# A nanobody against a spirochaete anti-sigma factor antagonist

The target was an anti-sigma factor antagonist, or possibly one domain of it, from an unclassified member of the Spirochaetota.

Target sequence: MEKMDNLDIVQEKKDGIHIVRLDGVLDSSTCMNFGVVFNAIAEKSELLLILDLKKLKYINSVGIGTIVSNIRKIQNADGKACFYQVSDEVKHVFDLTGLSNIFFFFDDEASAVNFLSQS

Starting nanobody, numbered sequentially along the chain like the target: EVQLVESGGGLVQAGGSLRLSCAASGFTVGRRPRYWYRQAPGKEREWVAAINGFGDAAYADSVKGRFTISRDNSKNTVYLQMNSLKPEDTAVYYCNVPARDSGGYPEDYWGQGTQVTVSS

Modelled complex:
């Protein structure tokens, strides 16, 4: 079985908001790396999060559980998270699992930032 | 063929109230999140409020405490109750349902907009 690097995680910070961009596959083989990134965010009290899923090509039930679990950690610390863009391939999984009915998605960055803002 | 039609806009004095409605037809948008946006002349469109399929609501900071979003899934309709209106709330208000699927390439659905004008 050949291993490939199946998930790249790019982080940036803008106006007190942590933006995490996923490129690749979120499944059992990659979910631990995602969890490590998320725990580091929570430990730094960086509680405003945009998950950019534009380049996320595939997600399975383990990946879904990882996203839900980590967003709950943010919420328990009085934080907020939202999603910025979703690829067509991943949208289908979110629709089938019902998560598209729960989470908030934005196609423009200004709206995502405003959703997270407390003034 | 989802069609979104906003209604309930108008002219109101500062401090007054309006209730906007957005009815969807053409297929079941059911429990998908519903969004309100607004656009004042010469400004970019801005998000105002959203409600998910289970009734959890979120608001832009500028309207928090004054606006309330709600939905009636049996009527496929979302509402925006706007209280304590200010002149800076003057805008065209749009409802939005994000939609994507790989079989047909649907765009996000937007209504035509309803004008809200708040006079001092």
């Amino acid at each position: 079985m050949e291993k490939m690097d199946n998930l790249d995680i790019v982080q940036e910070k803008k106006d007190g908001i942590h933006i995490v961009r996923l490129d690749g596959v979120l499944d059992s083989s990659t979910c631990m790396n995602f969890g490590v990134v998320f725990n580091a965010i929570a430990e730094k009290s960086e509680l405003l999060l945009i998950l950019d899923l534009k380049k996320l090509k595939y997600i399975n039930s383990v990946g879904i559980g990882t996203i839900v679990s980590n967003i709950r950690k943010i919420q328990n610390a009085d934080g907020k998270a939202c999603f910025y863009q979703v690829s067509d391939e991943v949208k289908h999984v979110f629709d089938l699992t019902g998560l598209s009915n729960i989470f908030f998605f934005f196609d423009d960055e200004a709206s995502a930032v405003n959703f997270l803002s407390q003034s | 063929e989802v069609q979104l039609v906003e209604s309930g806009g108008g002219l109101v004095q500062a401090g007054g109230s309006l209730r906007l409605s957005c009815a969807a037809s053409g297929f079941t948008v059911g429990r998908r999140p519903r969004y309100w946006y607004r656009q004042a002349p010469g400004k970019e469109r801005e998000w105002v409020a959203a409600i998910n399929g289970f009734g959890d609501a979120a608001y832009a900071d500028s309207v928090k405490g004054r606006f309330t979003i709600s939905r009636d899934n049996s009527k496929n309709t979302v509402y925006l109750q706007m209280n304590s209106l200010k002149p800076e709330d003057t805008a065209v208000y749009y409802c939005n349902v994000p939609a994507r699927d790989s079989g047909g390439y649907p765009e996000d659905y937007w209504g035509q907009g309803t004008q809200v004008t708040v006079s001092s």

All structures and binding effects described here came from computation, and none was measured.

## CDR2 and the target's Asn101 to Phe104

The first variant carried A50S in CDR2, where the nanobody's Ala50 rested against Phe104, a strand residue of the target. Predicted binding was reduced, and the starting design remained the incumbent. The variant could not be placed reliably on the target, so its contacts were unknown. Serine is hardly larger than alanine, but its hydroxyl may have been costly to bury against an aromatic ring.

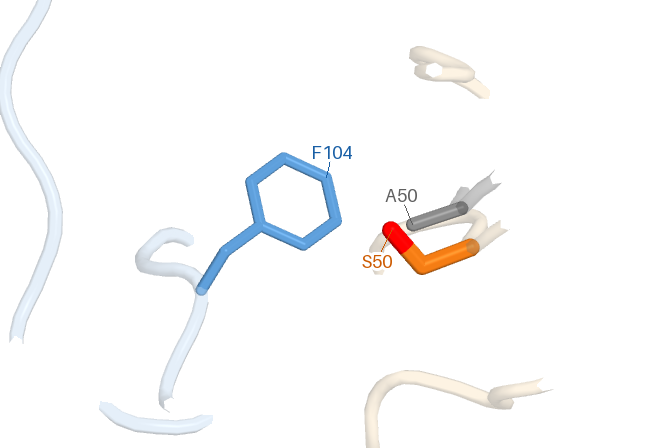
A50S beside target Phe104, with the old side chain in gray, the new one in orange and the target in blue. Dashes in these pictures mark polar contacts in a single prediction; some don't hold up in repeat predictions, and the text doesn't count them.

G53P changed a CDR2 glycine whose backbone was hydrogen bonded to the backbone of target Asn101. The modelled interaction got weaker, and the mutation was dropped. No dependable binding mode emerged. Proline has no amide hydrogen and restricts the backbone angles, and either property could have disturbed this close approach of the two main chains.

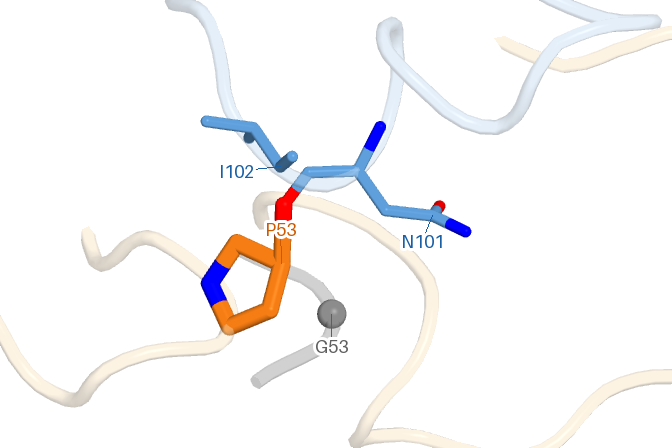
G53P with target Asn101 and Ile102.

The next variant combined N52Q in CDR2 with A99V and R100N in CDR3. Asn52 hydrogen bonded to the backbone of target Ile102 and lay against both Ile102 and Phe104. Ala99 only grazed target Lys91, while Arg100 made fuller contact with it. The set was predicted to be severely damaging and was discarded. With the complex uncertain and several positions changed, no one mutation could be blamed, although glutamine's extra methylene might have carried the amide past its backbone partner.

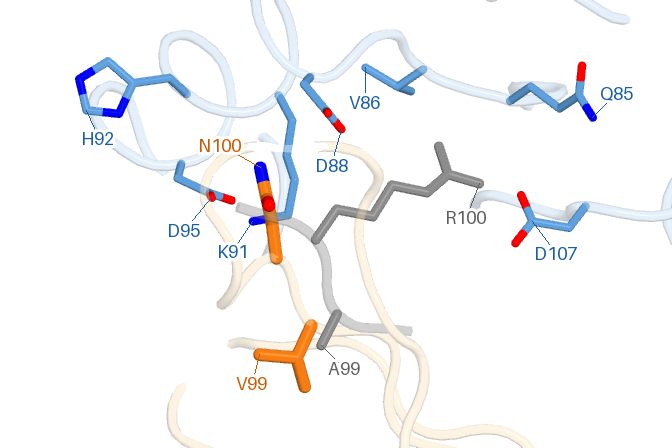
R100N and A99V laid onto the earlier design's pose, near target Asp88, Lys91, His92 and Asp95.

## CDR3 at the helix and CDR1 at the strand

R100Y altered just the CDR3 arginine that leaned on Lys91, in a helix of the target. Predicted binding fell, leaving the incumbent in place. The model gave no trustworthy position for the tyrosine. A rigid ring may have suited this charged surface less well than a flexible polar side chain.

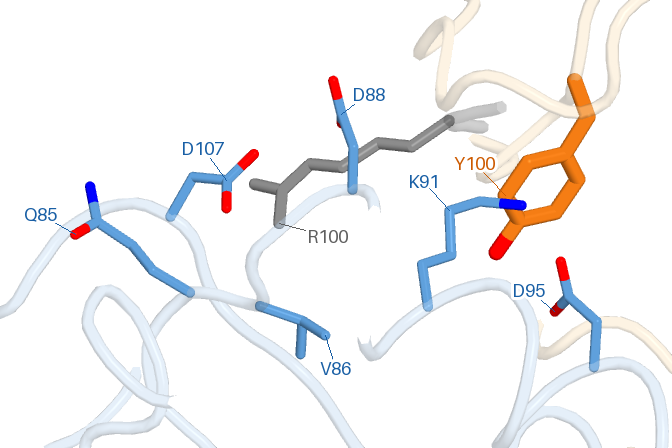
R100Y laid onto the earlier design's pose, among target Asp88, Lys91, Asp95 and Asp107.

Y35F removed the hydroxyl from Tyr35 in CDR1. This tyrosine touched target Phe104 and Phe106 and hydrogen bonded to the backbone of Phe105 between them. The modelled interaction became much weaker, so the tyrosine stayed. The variant had no well-defined placement. Since phenylalanine keeps the ring, the likeliest explanation was the loss of the hydroxyl's bond to the target strand.

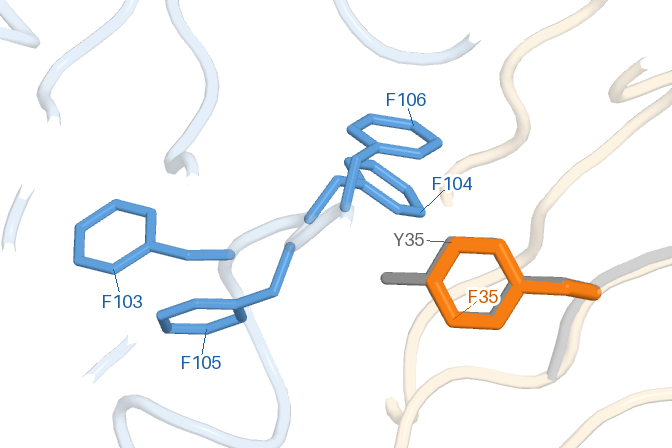
Y35F laid onto the earlier design's pose, against target Phe103 to Phe106.

D101R reversed the charge of the nanobody's Asp101, a CDR3 residue with no persistent target contact. It was predicted to be advantageous, and this variant became the incumbent. The new arginine reached target His92. Its length probably gave the loop an additional hold on the helix, and removing a negative charge near a helix bearing Asp88, Glu89 and Asp95 may also have helped.

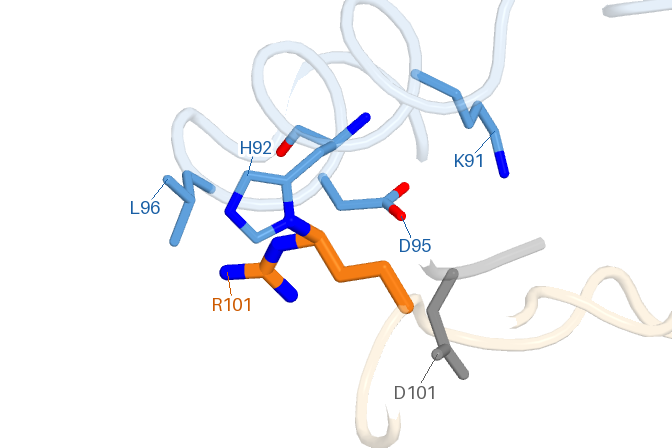
D101R with target Lys91, His92, Asp95 and Leu96.

On this background, P98L replaced a CDR3 proline that just brushed target Lys91. Predicted binding was sharply reduced, and the variant was set aside. Its docking was too uncertain to interpret, and so slight an original contact did not explain the loss. The proline may have been helping to shape the loop in this particular sequence context.

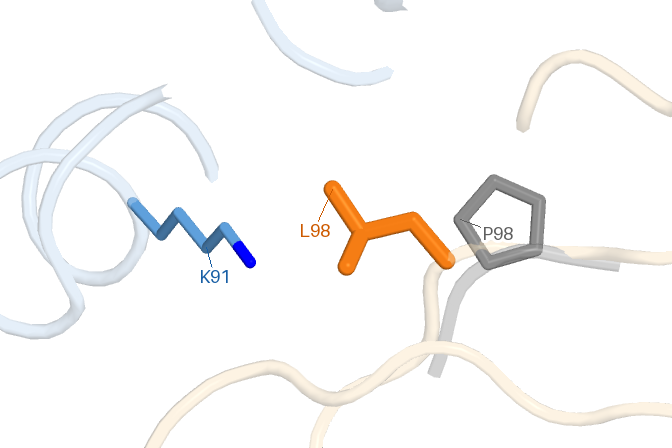
P98L beside target Lys91.

Y35F was then combined with I51T in CDR2 and P106I in CDR3. The nanobody's Tyr35 held the target strand as before, whereas Ile51 and Pro106 made only glancing contacts, with target Phe104 and Asp88 respectively. The combination was predicted to be highly damaging and was not kept. No credible complex was obtained. Y35F had already done comparable harm alone, so the result said little about the other two mutations.

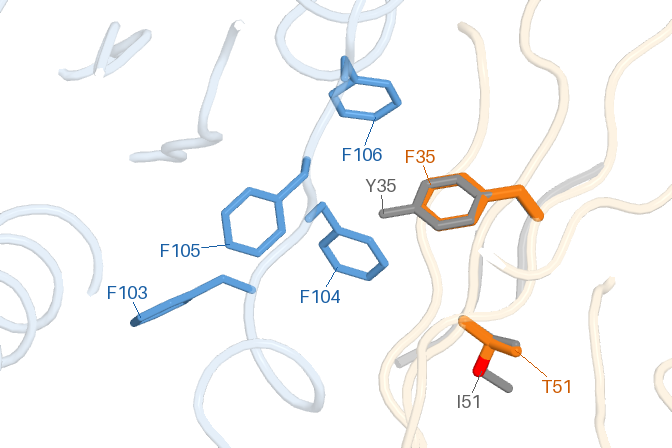
Y35F and I51T laid onto the earlier design's pose, with target Phe103 to Phe106.

Another variant brought together P33V in CDR1 with P98L and D108N in CDR3. Pro33 sat against target Ser100 and Asn101, Pro98 skimmed target Lys91, and the nanobody's Asp108 lay close to the like charge of target Asp107. The modelled interaction got stronger, and all three mutations entered the incumbent.

Val33 now touched target Asn101 and Phe104, Leu98 settled against Lys91, and the neutral Asn108 lightly contacted Lys91 and Asp107. Unmutated residues shifted too. The nanobody's Arg32 gained a salt bridge to target Asp95, its Arg100 hydrogen bonded to target His92, and its Tyr105 came to rest on that same histidine. Meanwhile Tyr35 lost contact with target Phe104, Phe54 left target Asn101, and framework Lys64 no longer sat near the like charge of target Lys80. Relief of charge repulsion and a resettling of the loops were plausible contributors, but the credit could not be divided. Evidently the effect of P98L depended on its company.

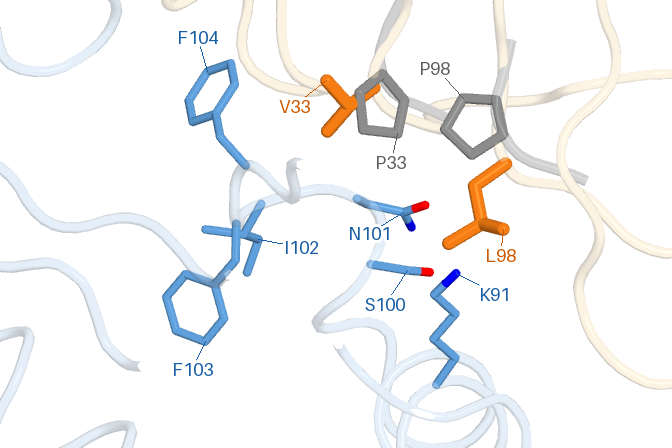
P33V and P98L with target Lys91 and Ser100 to Phe104.

## The strand and its flanking contacts

R31Y in CDR1, N52D in CDR2 and P106M in CDR3 were introduced together. In the incumbent, Arg31 touched target Asn101, Asn52 kept its bond to the target's Ile102 backbone, and Pro106 now lay against target His92 and Asp95. Predicted binding dropped steeply, and none was retained. The variant's orientation was unresolved. N52D was one suspect, since aspartate cannot donate a hydrogen bond as asparagine does and would put a charge beside hydrophobic residues, but it was not tested alone.

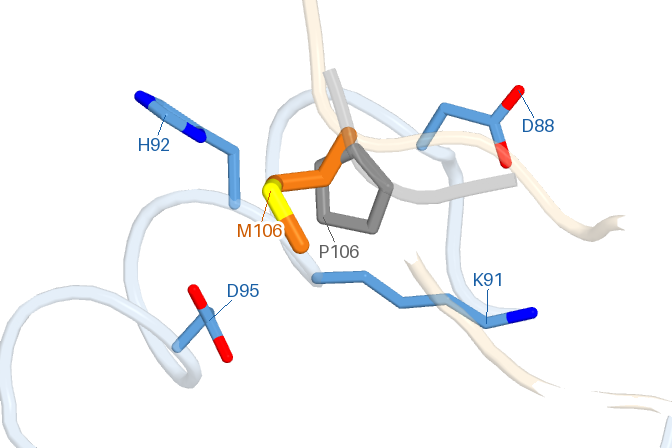
P106M with target Asp88, Lys91, His92 and Asp95.

Y35F was tried by itself on the current incumbent, in which Tyr35 bonded to the backbone of target Phe105 and touched Phe106. It was again predicted to be strongly damaging and was rejected. This time the complex could be inspected. Phe35 still contacted target Phe106, and Val33 even gained a backbone hydrogen bond with target Ser100, but the bond to Phe105 was gone. This was the clearest evidence that the hydroxyl mattered and that ring contact could not substitute for it.

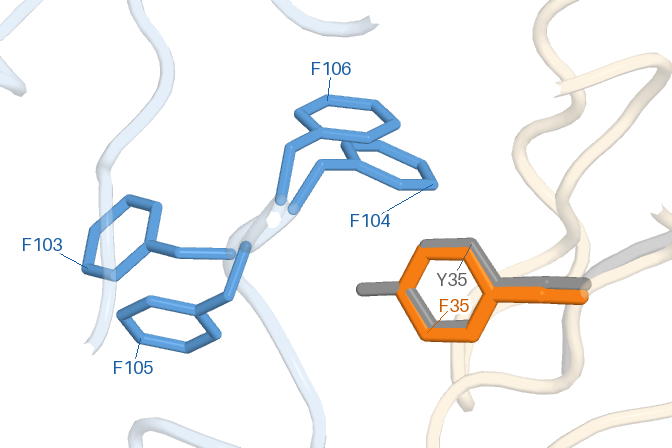
Y35F against target Phe103, Phe104, Phe105 and Phe106.

I51W put a much larger side chain at a CDR2 position that had only marginal contact with target Phe104. The modelled interaction weakened greatly, and isoleucine was kept. Tryptophan made no more of Phe104 than isoleucine had, while the nanobody's Arg100 lost its hydrogen bond to target His92. The local contacts did not account for so large an effect. Position 51 usually faces into the nanobody fold, so the bulk may have acted indirectly.

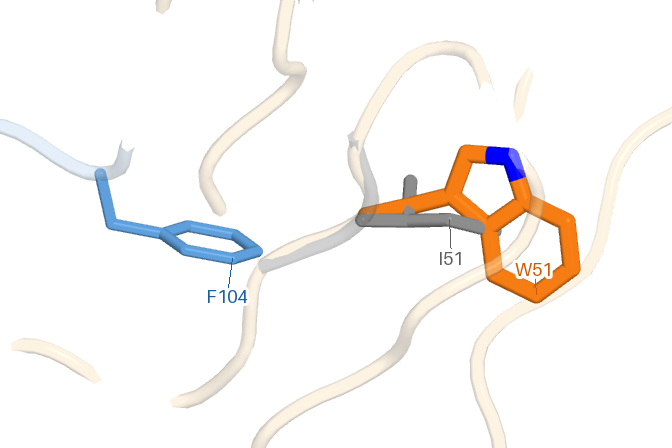
I51W near target Phe104.

N52M changed only the asparagine that bonded to the backbone of target Ile102 and nestled against Ile102 and Phe104. Predicted binding was greatly reduced, and the incumbent stood. No reliable complex was available to examine. Methionine might seem a good match for such hydrophobic neighbors, but it cannot reproduce the amide's hydrogen bond. Together with the variants containing glutamine and aspartate, this suggested a need for both the length and the chemistry of asparagine.

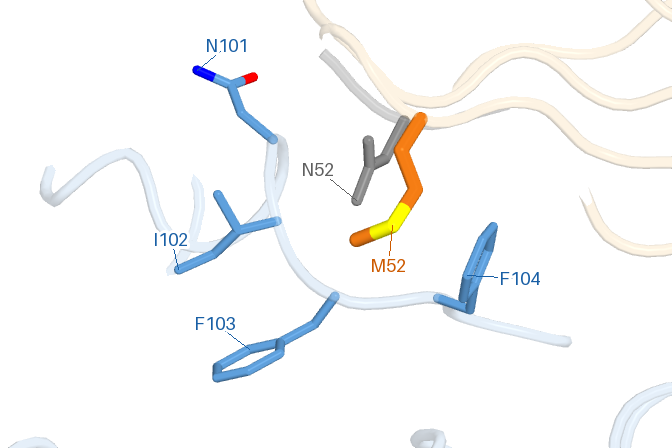
N52M with target Asn101, Ile102, Phe103 and Phe104.

A50M and F54P in CDR2 came with P106G in CDR3. Ala50 touched target Phe104, Phe54 touched target Ile102, and Pro106 lay on target His92 and Asp95. The trio was predicted to be very damaging and went no further. The model did not settle on a binding mode. Crowding at position 50, a constrained backbone at 54 and a looser loop at 106 were all possible causes, and they could not be separated.

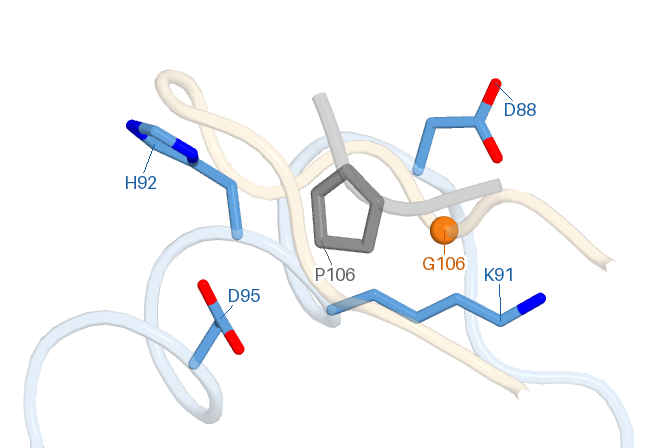
P106G laid onto the earlier design's pose, with target Asp88, Lys91, His92 and Asp95.

## Around the rim and across the three loops

A58N altered a CDR2 alanine that rested on Phe115, in the target's C-terminal helix. Predicted binding improved, making this the new incumbent. Asn58 preserved the Phe115 contact and added a hydrogen bond to target Lys80. The amide was apparently long enough to reach a polar partner without giving up the surface that alanine had covered.

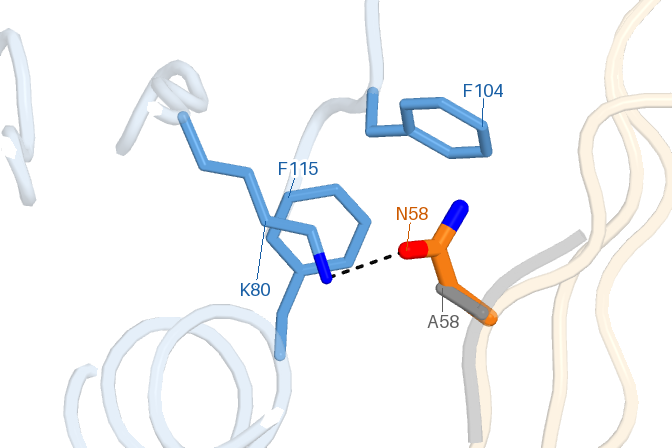
A58N with target Lys80, Phe104 and Phe115.

The following variant carried R31K and Y35R in CDR1 and F54R in CDR2. By now Arg31 only grazed target Asn101, while Tyr35 still held target Phe105 and Phe106, and Phe54 lay against target Ile102. The modelled interaction was far weaker, and the variant was discarded. It could not be positioned with any certainty. Both new arginines put charge where aromatic rings had met hydrophobic surface, and the loss of Tyr35 might have been sufficient by itself.

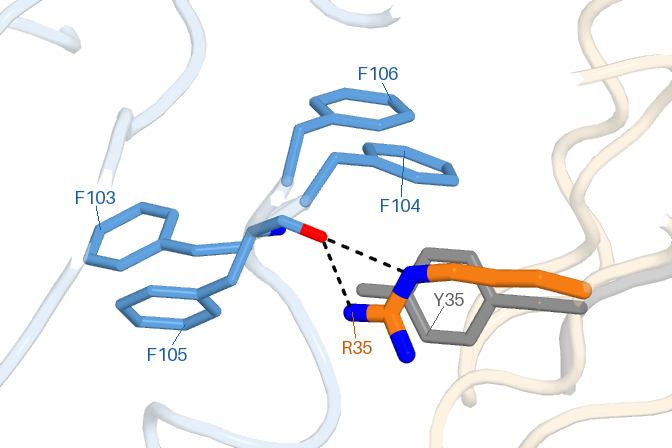
Y35R against target Phe103 to Phe106.

Y35G removed the whole side chain that linked this CDR1 position to the backbone of target Phe105 and the side chain of Phe106. A large reduction in binding was predicted, so Tyr35 remained. The placement was again ambiguous. Glycine could supply neither the hydroxyl nor the ring, and probably left a gap in the interface.

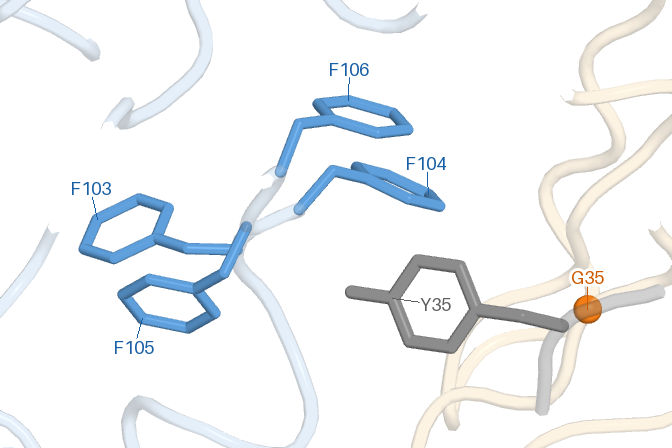
Y35G beside target Phe103 to Phe106.

G53A and F54L in CDR2 were combined with P106L in CDR3. Gly53 made its backbone bond with target Asn101, Phe54 touched target Ile102, and Pro106 at this stage contacted target Lys91, His92 and Asp95. The combination was predicted to be advantageous, and it replaced the incumbent.

Ala53 kept the backbone bond and added side-chain contact with target Asn101, so this position did not demand glycine. Leu54 maintained the contact with target Ile102, and Leu106 retained target Lys91 and Asp95 but not His92. Elsewhere, framework Asp61 gained a hydrogen bond to target Ser119, Leu98 reached target Phe105, and Asn108 hydrogen bonded to target Asp107, which had once faced a like charge. The gain may have reflected a better overall fit, and no single mutation could be credited.

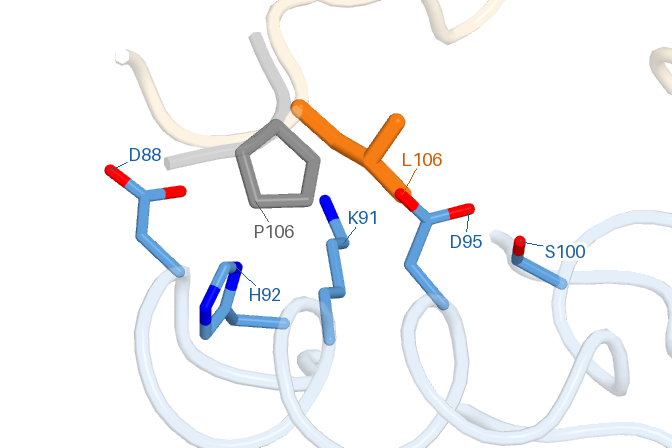
P106L with target Asp88, Lys91, His92, Asp95 and Ser100.

R31K, L54V and R100Q changed one residue in each CDR. Arg31 was in faint contact with target Asn101, Leu54 lay against target Ile102, and Arg100 now formed a salt bridge with target Asp95. The set was predicted to be tolerated, with binding essentially unchanged, and the incumbent was retained. Lys31 and Val54 made much the same contacts as their predecessors. Gln100 only brushed target Asp95, and the nanobody's Asp61 lost its bond to target Ser119. The Arg100 salt bridge and that peripheral bond therefore seemed dispensable here, although compensation among the mutations could not be excluded.

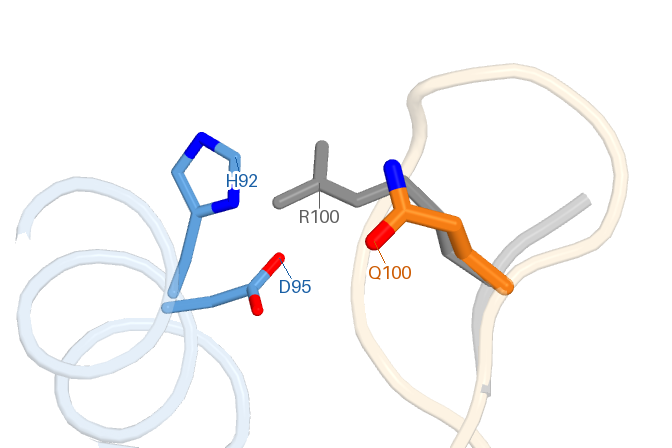
R100Q with target His92 and Asp95.

## What the target asks of a binder

The best design carried P33V, G53A, F54L, A58N, P98L, D101R, P106L and D108N. Its predicted binding was much stronger than that of the starting nanobody, and its interface was modelled with confidence.

Final sequence: EVQLVESGGGLVQAGGSLRLSCAASGFTVGRRVRYWYRQAPGKEREWVAAINALGDANYADSVKGRFTISRDNSKNTVYLQMNSLKPEDTAVYYCNVLARRSGGYLENYWGQGTQVTVSS

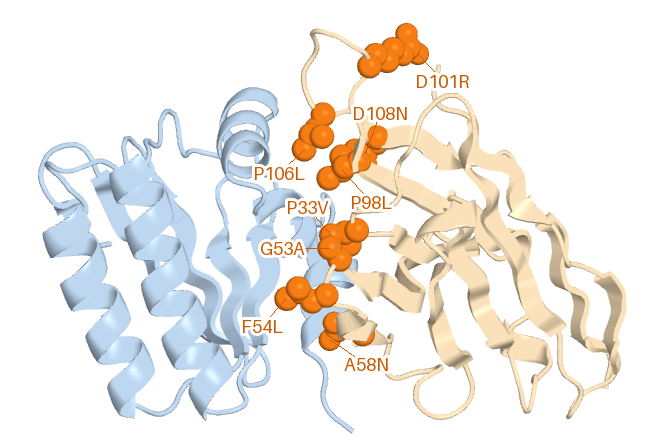
The whole final complex, with the target in pale blue, the nanobody in pale orange and the side chains that differ from the start as orange spheres.

The predictions favored a binder that covered the target's hydrophobic stretch from Ile102 to Phe106 while hydrogen bonding to its backbone. Tyrosine at nanobody position 35 and asparagine at 52 did both jobs, and every variant that replaced either was predicted to bind far more weakly. Around them, the preferred residues were small and nonpolar at 50 and 53 and hydrophobic at 54, where an aromatic ring was unnecessary. Val33 added contact with target Phe104. Framework Trp47 covered target Phe106 and the C-terminal helix throughout, though it was never varied.

On the polar surfaces, the predictions favored arginine at nanobody position 101, near target His92, and asparagine at 58, between target Lys80 and Phe115. The best design also paired Arg32 and Arg100 with target Asp95, laid Tyr105 and Leu106 along the same helix, and offered a neutral amide at 108 to target Asp107. The leucines at 98 and 106 and the asparagine at 108 were supported only in combinations, and Leu98 was predicted to be harmful when introduced alone.

The changes to avoid, on these predictions, were removing the Tyr35 hydroxyl or the Asn52 amide, and introducing serine at 50, tryptophan at 51, proline at 53 or tyrosine at 100.